The target is a membrane-fusion protein involved in transport, from Legionella cincinnatiensis, possibly just one domain of it.

Target sequence: MESCCLGYTEVWFTLDIPPKTVMLPVNTLLFRAQGLQVASLDKDDKVVLKSITVRRDFGSKLEIATGVLPGDRIILNPSDGITNGETVRVVS

Starting nanobody, numbered sequentially along the chain: QVQLVESGGGLVQAGGSLRLSCAASGRTDDIAIGGWFRQAPGKEREFVAVVLLGGGYTDYAHSVKGRFTISRDNAKNTVYLQMNSLKPEDTAVYYCAVAAYYSEYPGPFYWGQGTQVTVSS

All structures and effects on binding here are computed estimates, and none has been tested by experiment.

Problem: The first trial changes the binder's CDR3, with P to D at position 106 and F to D at position 109. How does it fare?

Solution: It scores below the starting design, which remains the best design so far. P106 rests against target T53, and F109 grazes target F31, R32 and G35. The variant cannot be placed reliably, so its contacts are unknown. Charged groups may be costly to bury here, but neither mutation is tested alone.

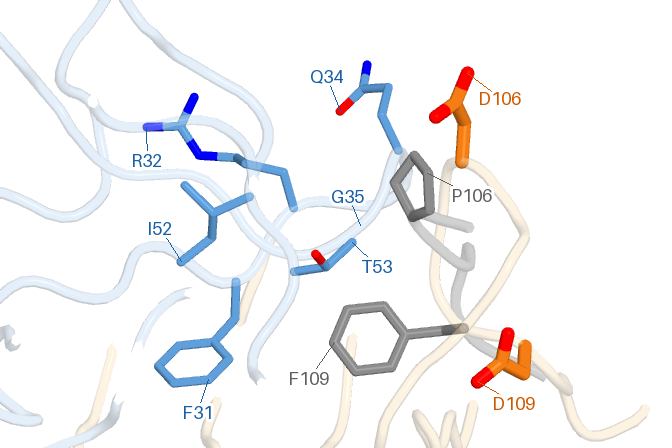
P to D at positions 106 and 109 near target F31, G35 and T53, with the variant laid onto the earlier pose, old side chains gray, new ones orange and target residues blue. In every panel, a dashed line is a polar contact in that particular model; the text follows the consensus of the predictions, so the two can differ.

Problem: What follows from Y to R at position 57 in CDR2, with Y to E at position 105 in CDR3?

Solution: The pair scores far below the starting design and is dropped. Y57 lies against target V26 and N27, while Y105 has no consistent partner. With both rings replaced by charged side chains, the model finds no trustworthy binding arrangement, and the cause cannot be assigned to either mutation.

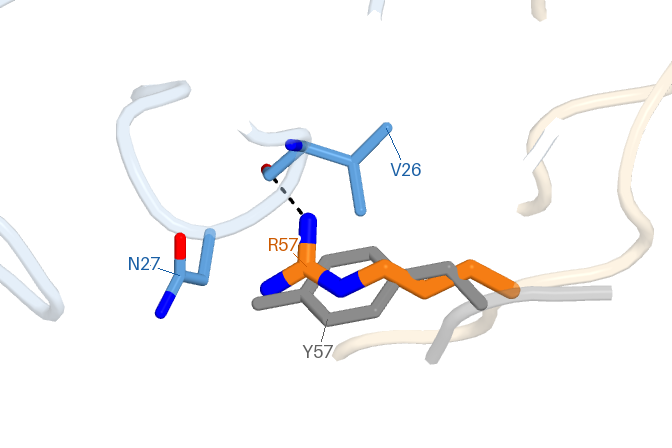
Y to R at position 57, beside target V26 and N27.

Problem: How does CDR3 take S to D at position 103 and P to A at position 106?

Solution: This variant scores above the starting design and becomes the best design so far. Position 103 makes no lasting contact as either residue. A106 trades proline's packing against target T53 for light touches on target L36, T53 and V54. Removing proline may let the loop settle differently, though either mutation could supply the gain.

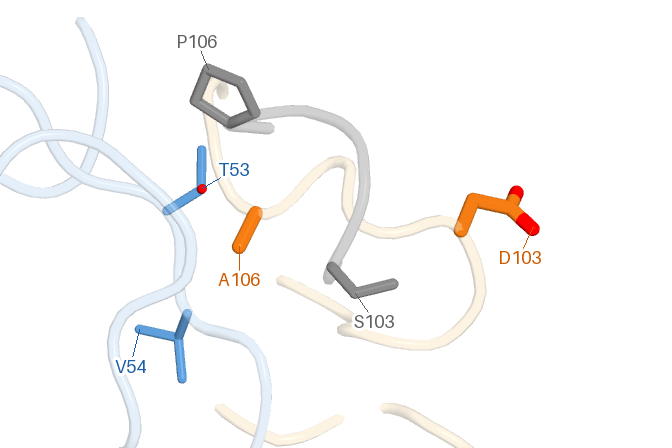
S to D at position 103 and P to A at position 106 near target T53 and V54, with the old binder laid onto the new pose.

Problem: Does G to Q at position 107 in CDR3 make a difference?

Solution: It scores about level with the best design so far and is not kept. G107 only brushes target T53, and the longer, polar Q107 finds no regular partner, so little seems to be gained or lost.

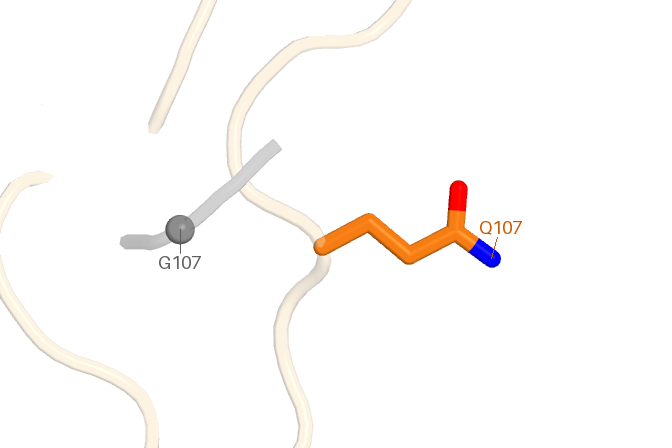
G to Q at position 107, with the old binder laid onto the new pose and no target residue near enough to draw.

Problem: What about P to H at position 108, also in CDR3?

Solution: The result is essentially a tie, and P108 stays. The proline has no stable contact, and H108 just reaches target Q34, probably too lightly to matter.

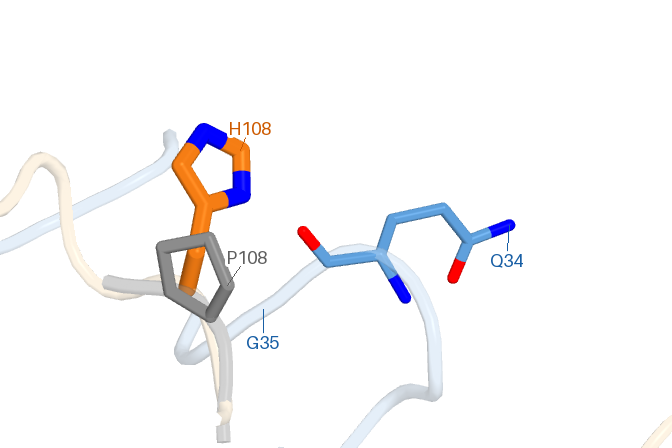
P to H at position 108, near target Q34 and G35.

Problem: In CDR1, what comes of I to L at position 33 and G to A at position 34?

Solution: Together they score above the best design so far, and both are kept. I33 contacts target L36, whereas L33 reaches both L36 and F31. Position 34 stays out of steady contact, and binder G54 gains a backbone hydrogen bond to target D57. Leucine may fit this hydrophobic patch better, or alanine may steady the loop; the trial does not separate them.

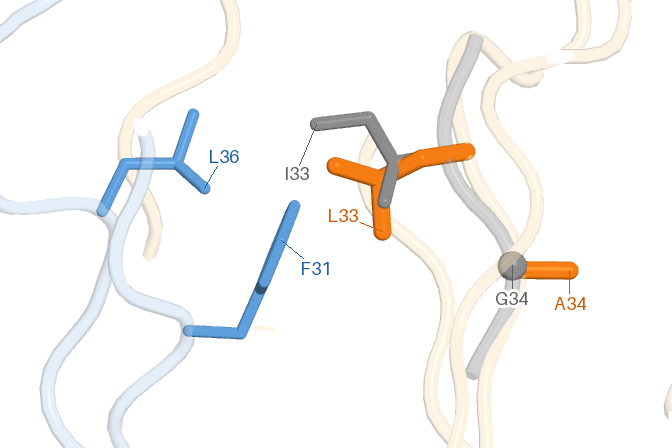
I to L at position 33 and G to A at position 34, near target F31 and L36.

Problem: How does Y to R at position 57 fare alongside A to P at position 106?

Solution: The combination scores far below the best design so far and is discarded. R57 keeps tyrosine's contact with target V26 but loses N27. P106 presses on target T53, where alanine skims L36, I52 and T53. Binder G55 gains a backbone hydrogen bond to target D57, but binder F37 leaves target A33 and binder L52 leaves target F31. Those hydrophobic losses may explain the drop, whichever mutation causes them.

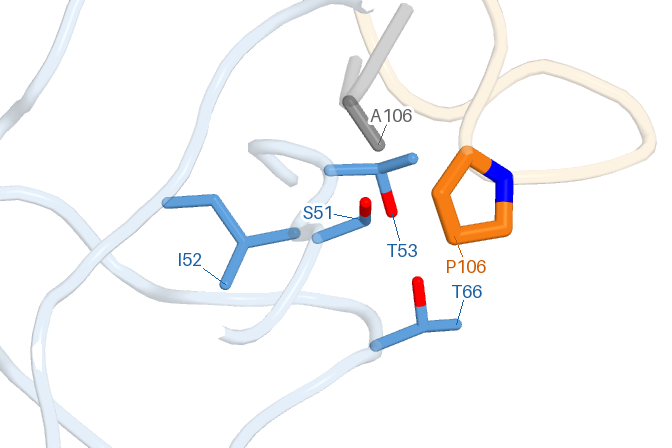
A to P at position 106 near target S51, I52, T53 and T66, with the old binder laid onto the new pose.

Problem: What does Y to P at position 105 in CDR3 do?

Solution: It scores above the best design so far and takes its place. Y105 grazes target T53 and V54, while P105 has no persistent contact. However, binder Y102 now forms a backbone-to-backbone hydrogen bond with target V54, binder Y101 gains target R56, and the backbone of binder G55 bonds to target D57. Binder L52 gives up target F31. Proline restricts the backbone, so it plausibly holds CDR3 in a shape that suits the target's strand.

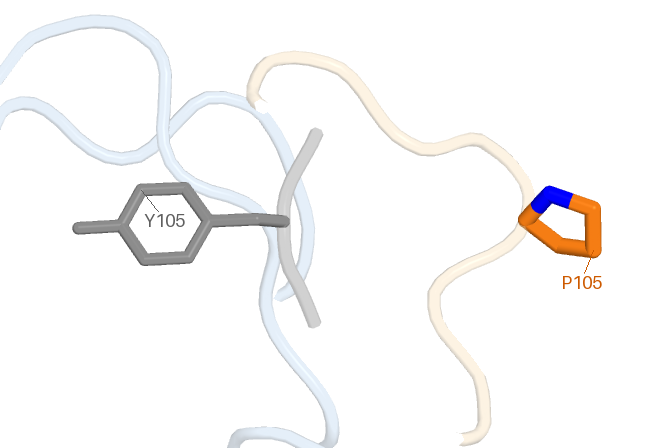
Y to P at position 105, with the old binder laid onto the new pose and no target residue near enough to draw.

Problem: What is the effect of Y to L at position 101 in CDR3?

Solution: The variant scores far below the best design so far, so Y101 stays. Its ring lies along target V54, R55 and R56, whereas L101 only skims these and D57. Binder G55 loses its hydrogen bond to target D57, although binder L33 gains target F31. A broad aromatic face probably covers this arginine-bearing strand better than a branched side chain.

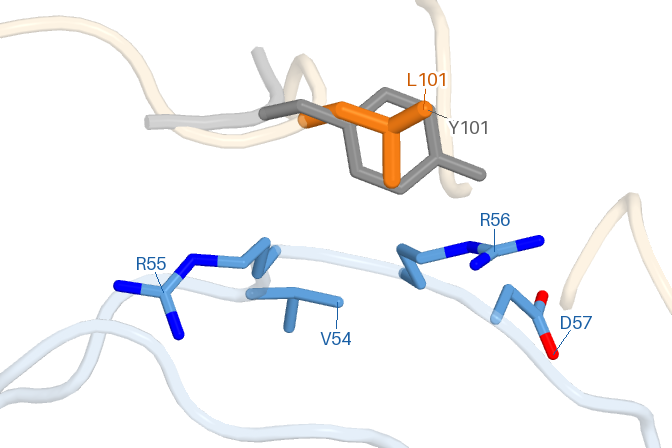
Y to L at position 101, beside target V54, R55, R56 and D57.

Problem: Where does A to L at position 32 in CDR1 leave the design?

Solution: It scores about the same as the best design so far and is set aside. Unlike alanine, L32 settles against target V54, and binder L33 picks up target F31. The contacts do not explain why this extra packing brings no gain.

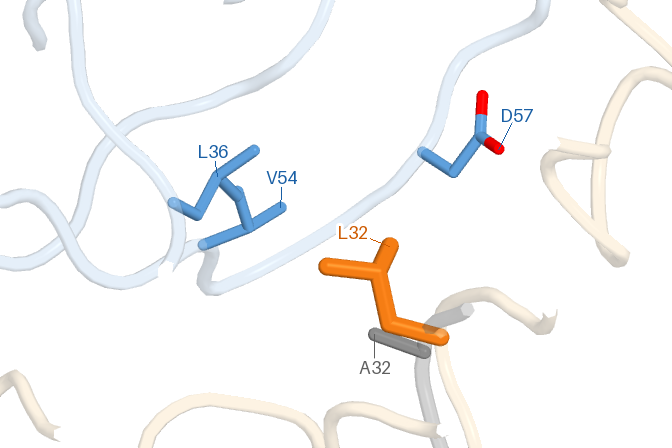
A to L at position 32, near target L36, V54 and D57.

Problem: How does D to Y at position 59 in CDR2 compare?

Solution: It scores on a par with the best design so far, and D59 remains. Aspartate hardly reaches target F31, while Y59 leans on it and hydrogen-bonds to target D80. Both interactions are chemically sensible, yet they yield no predicted advantage.

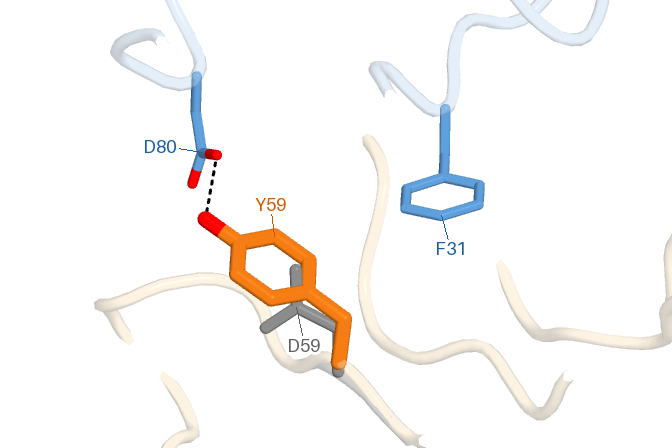
D to Y at position 59, near target F31 and D80.

Problem: What happens with L to F at position 33 in CDR1?

Solution: This mutation scores far below the best design so far and is rejected. In that design L33 contacts target L36. F33 adds target F31, which binder L52 also regains. The contacts alone do not account for the fall, but a rigid ring may be too bulky where isoleucine and leucine fit.

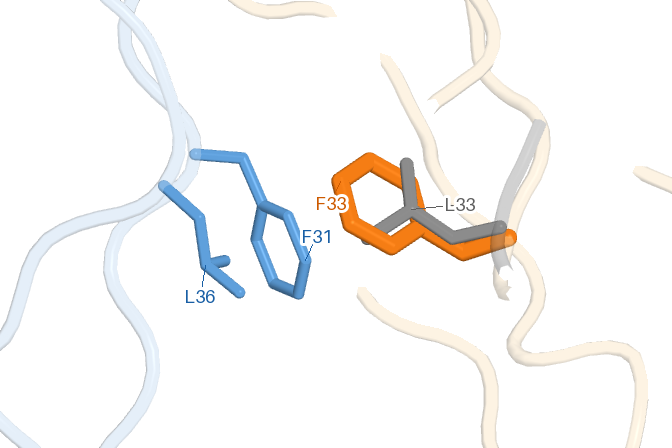
L to F at position 33, beside target F31 and L36.

Problem: What results from L to W at position 53 in CDR2 and F to L at position 109 in CDR3?

Solution: The pair scores below the best design so far and is not adopted. Neither residue at position 53 holds a target contact. L109 extends phenylalanine's contact with target G35 to F31 and A33, and binder L33, A97 and A99 gain target L29, F31 and L36, respectively. However, binder L52 loses target V26, L29 and L62. That loss may outweigh the gains, though either mutation could be responsible.

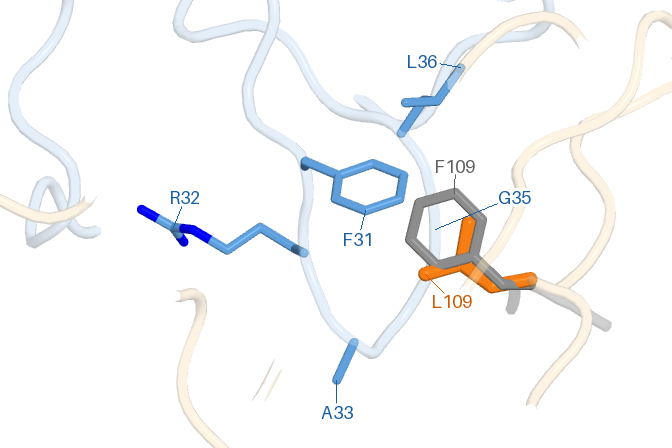
F to L at position 109, near target F31, R32, A33, G35 and L36.

Problem: How does L to I at position 52 in CDR2 turn out?

Solution: It scores far below the best design so far, which keeps L52. Leucine nestles among target V26, L29 and L62, while I52 retains only V26 and L62. The two side chains are equal in size, but isoleucine branches closer to the backbone, suggesting that this hydrophobic site is sensitive to shape.

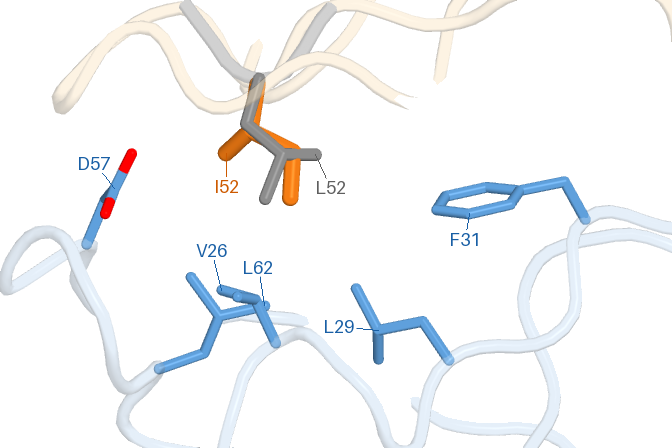
L to I at position 52, among target V26, L29, F31, D57 and L62.

Problem: What do G to S at position 55 in CDR2 and Y to M at position 102 in CDR3 bring?

Solution: They score below the best design so far, and neither is kept. S55 preserves the backbone hydrogen bond to target D57 and adds contact with target G59. M102 keeps the backbone bond with target V54 but exchanges tyrosine's contact with target A65 for packing and a backbone hydrogen bond at T53. These contacts offer no clear reason for the decline.

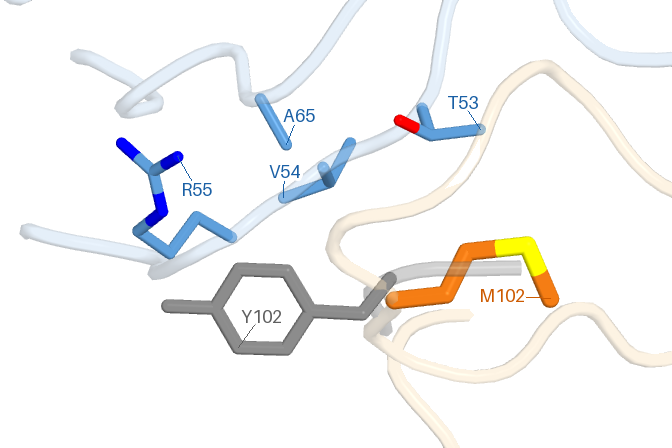
Y to M at position 102, near target T53, V54, R55 and A65.

Problem: What if Y to R at position 57 comes with Y to N at position 102?

Solution: The variant scores roughly even with the best design so far and does not replace it. R57 only grazes target V26 and G59, where tyrosine sits against V26. N102 keeps the backbone bond with target V54 and moves from target A65 to R55, while binder D103 gains a backbone hydrogen bond to target T53. Arginine at 57 is therefore tolerable in this setting, and position 102 need not be aromatic.

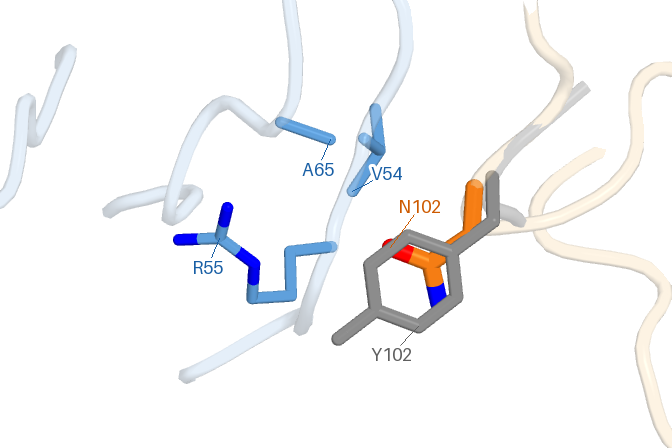
Y to N at position 102, near target V54, R55 and A65.

Problem: How do G to R at position 54 in CDR2 and Y to W at position 102 perform?

Solution: Together they score below the best design so far and are dropped. G54 brushes target D57, whereas R54 lies against it and hydrogen-bonds to its backbone. W102 loses both the bond with target V54 and the contact with target A65. Binder L52 also leaves target L29 and L62, and binder G55 no longer bonds to target D57. Either large side chain could be displacing the loops.

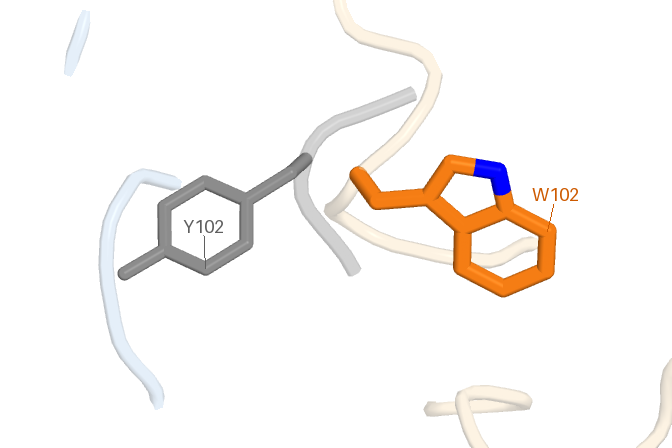
Y to W at position 102, with the old binder laid onto the new pose and no target residue near enough to draw.

Problem: In CDR3, what follows from Y to F at position 101 and D to S at position 103?

Solution: This variant scores below the best design so far, which stands. F101 covers target V54, R55 and R56 as tyrosine does, and adds D57. Position 103 touches target T53 lightly either way. The missing hydroxyl or the missing negative charge near the target's arginines could matter, but the contacts do not settle it.

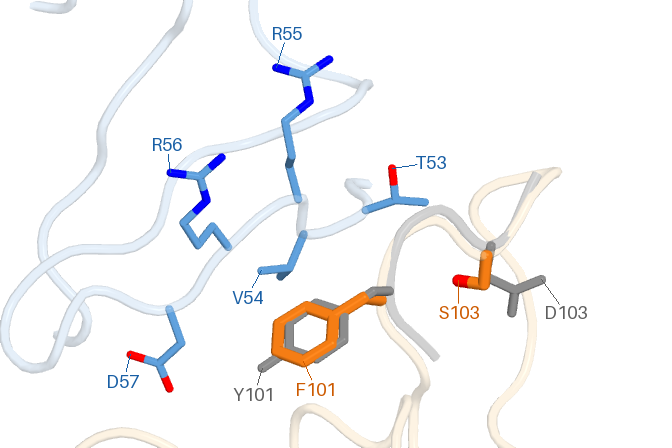
Y to F at position 101 and D to S at position 103, beside target T53, V54, R55, R56 and D57.

The overall best design carries I to L at position 33, G to A at position 34, S to D at position 103, Y to P at position 105 and P to A at position 106. It scores far above the starting design, with a confidently predicted interface.

Final sequence: QVQLVESGGGLVQAGGSLRLSCAASGRTDDIALAGWFRQAPGKEREFVAVVLLGGGYTDYAHSVKGRFTISRDNAKNTVYLQMNSLKPEDTAVYYCAVAAYYDEPAGPFYWGQGTQVTVSS

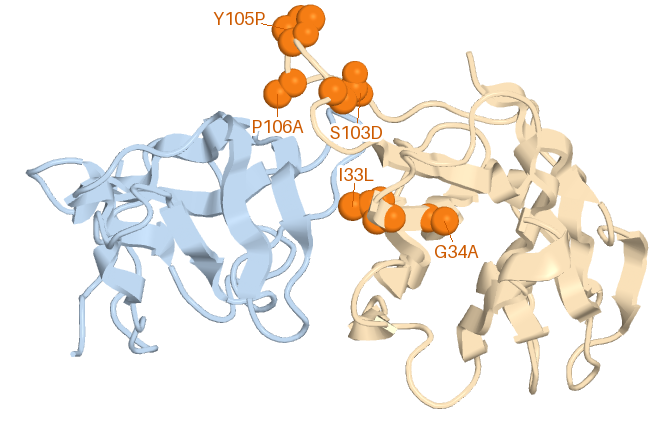
The whole final complex, with the target pale blue, the binder pale orange and side chains that differ from the start as orange spheres.

For this target, the predictions favor hydrophobic cover of the stretch from V26 to L36. Binder framework residues F37, F47 and V50 gather around target F31, and binder W111 meets target A33. Leucine suits binder position 33, against target L36, and position 52, against target V26, L29 and L62.

They also favor a close fit along target S51 to D57. That means an aromatic side chain at binder position 101, best seen with tyrosine, and backbone hydrogen bonds from binder position 102 to target V54 and from binder G55 to target D57. Proline at 105 appears to support this arrangement, and the favored loop also has D103 and a small A106, although their separate contributions are unresolved.

The clearest things to avoid are phenylalanine at binder position 33, isoleucine at 52 and leucine at 101. Extra contacts, such as those from binder positions 32 and 59, do not by themselves improve predicted binding.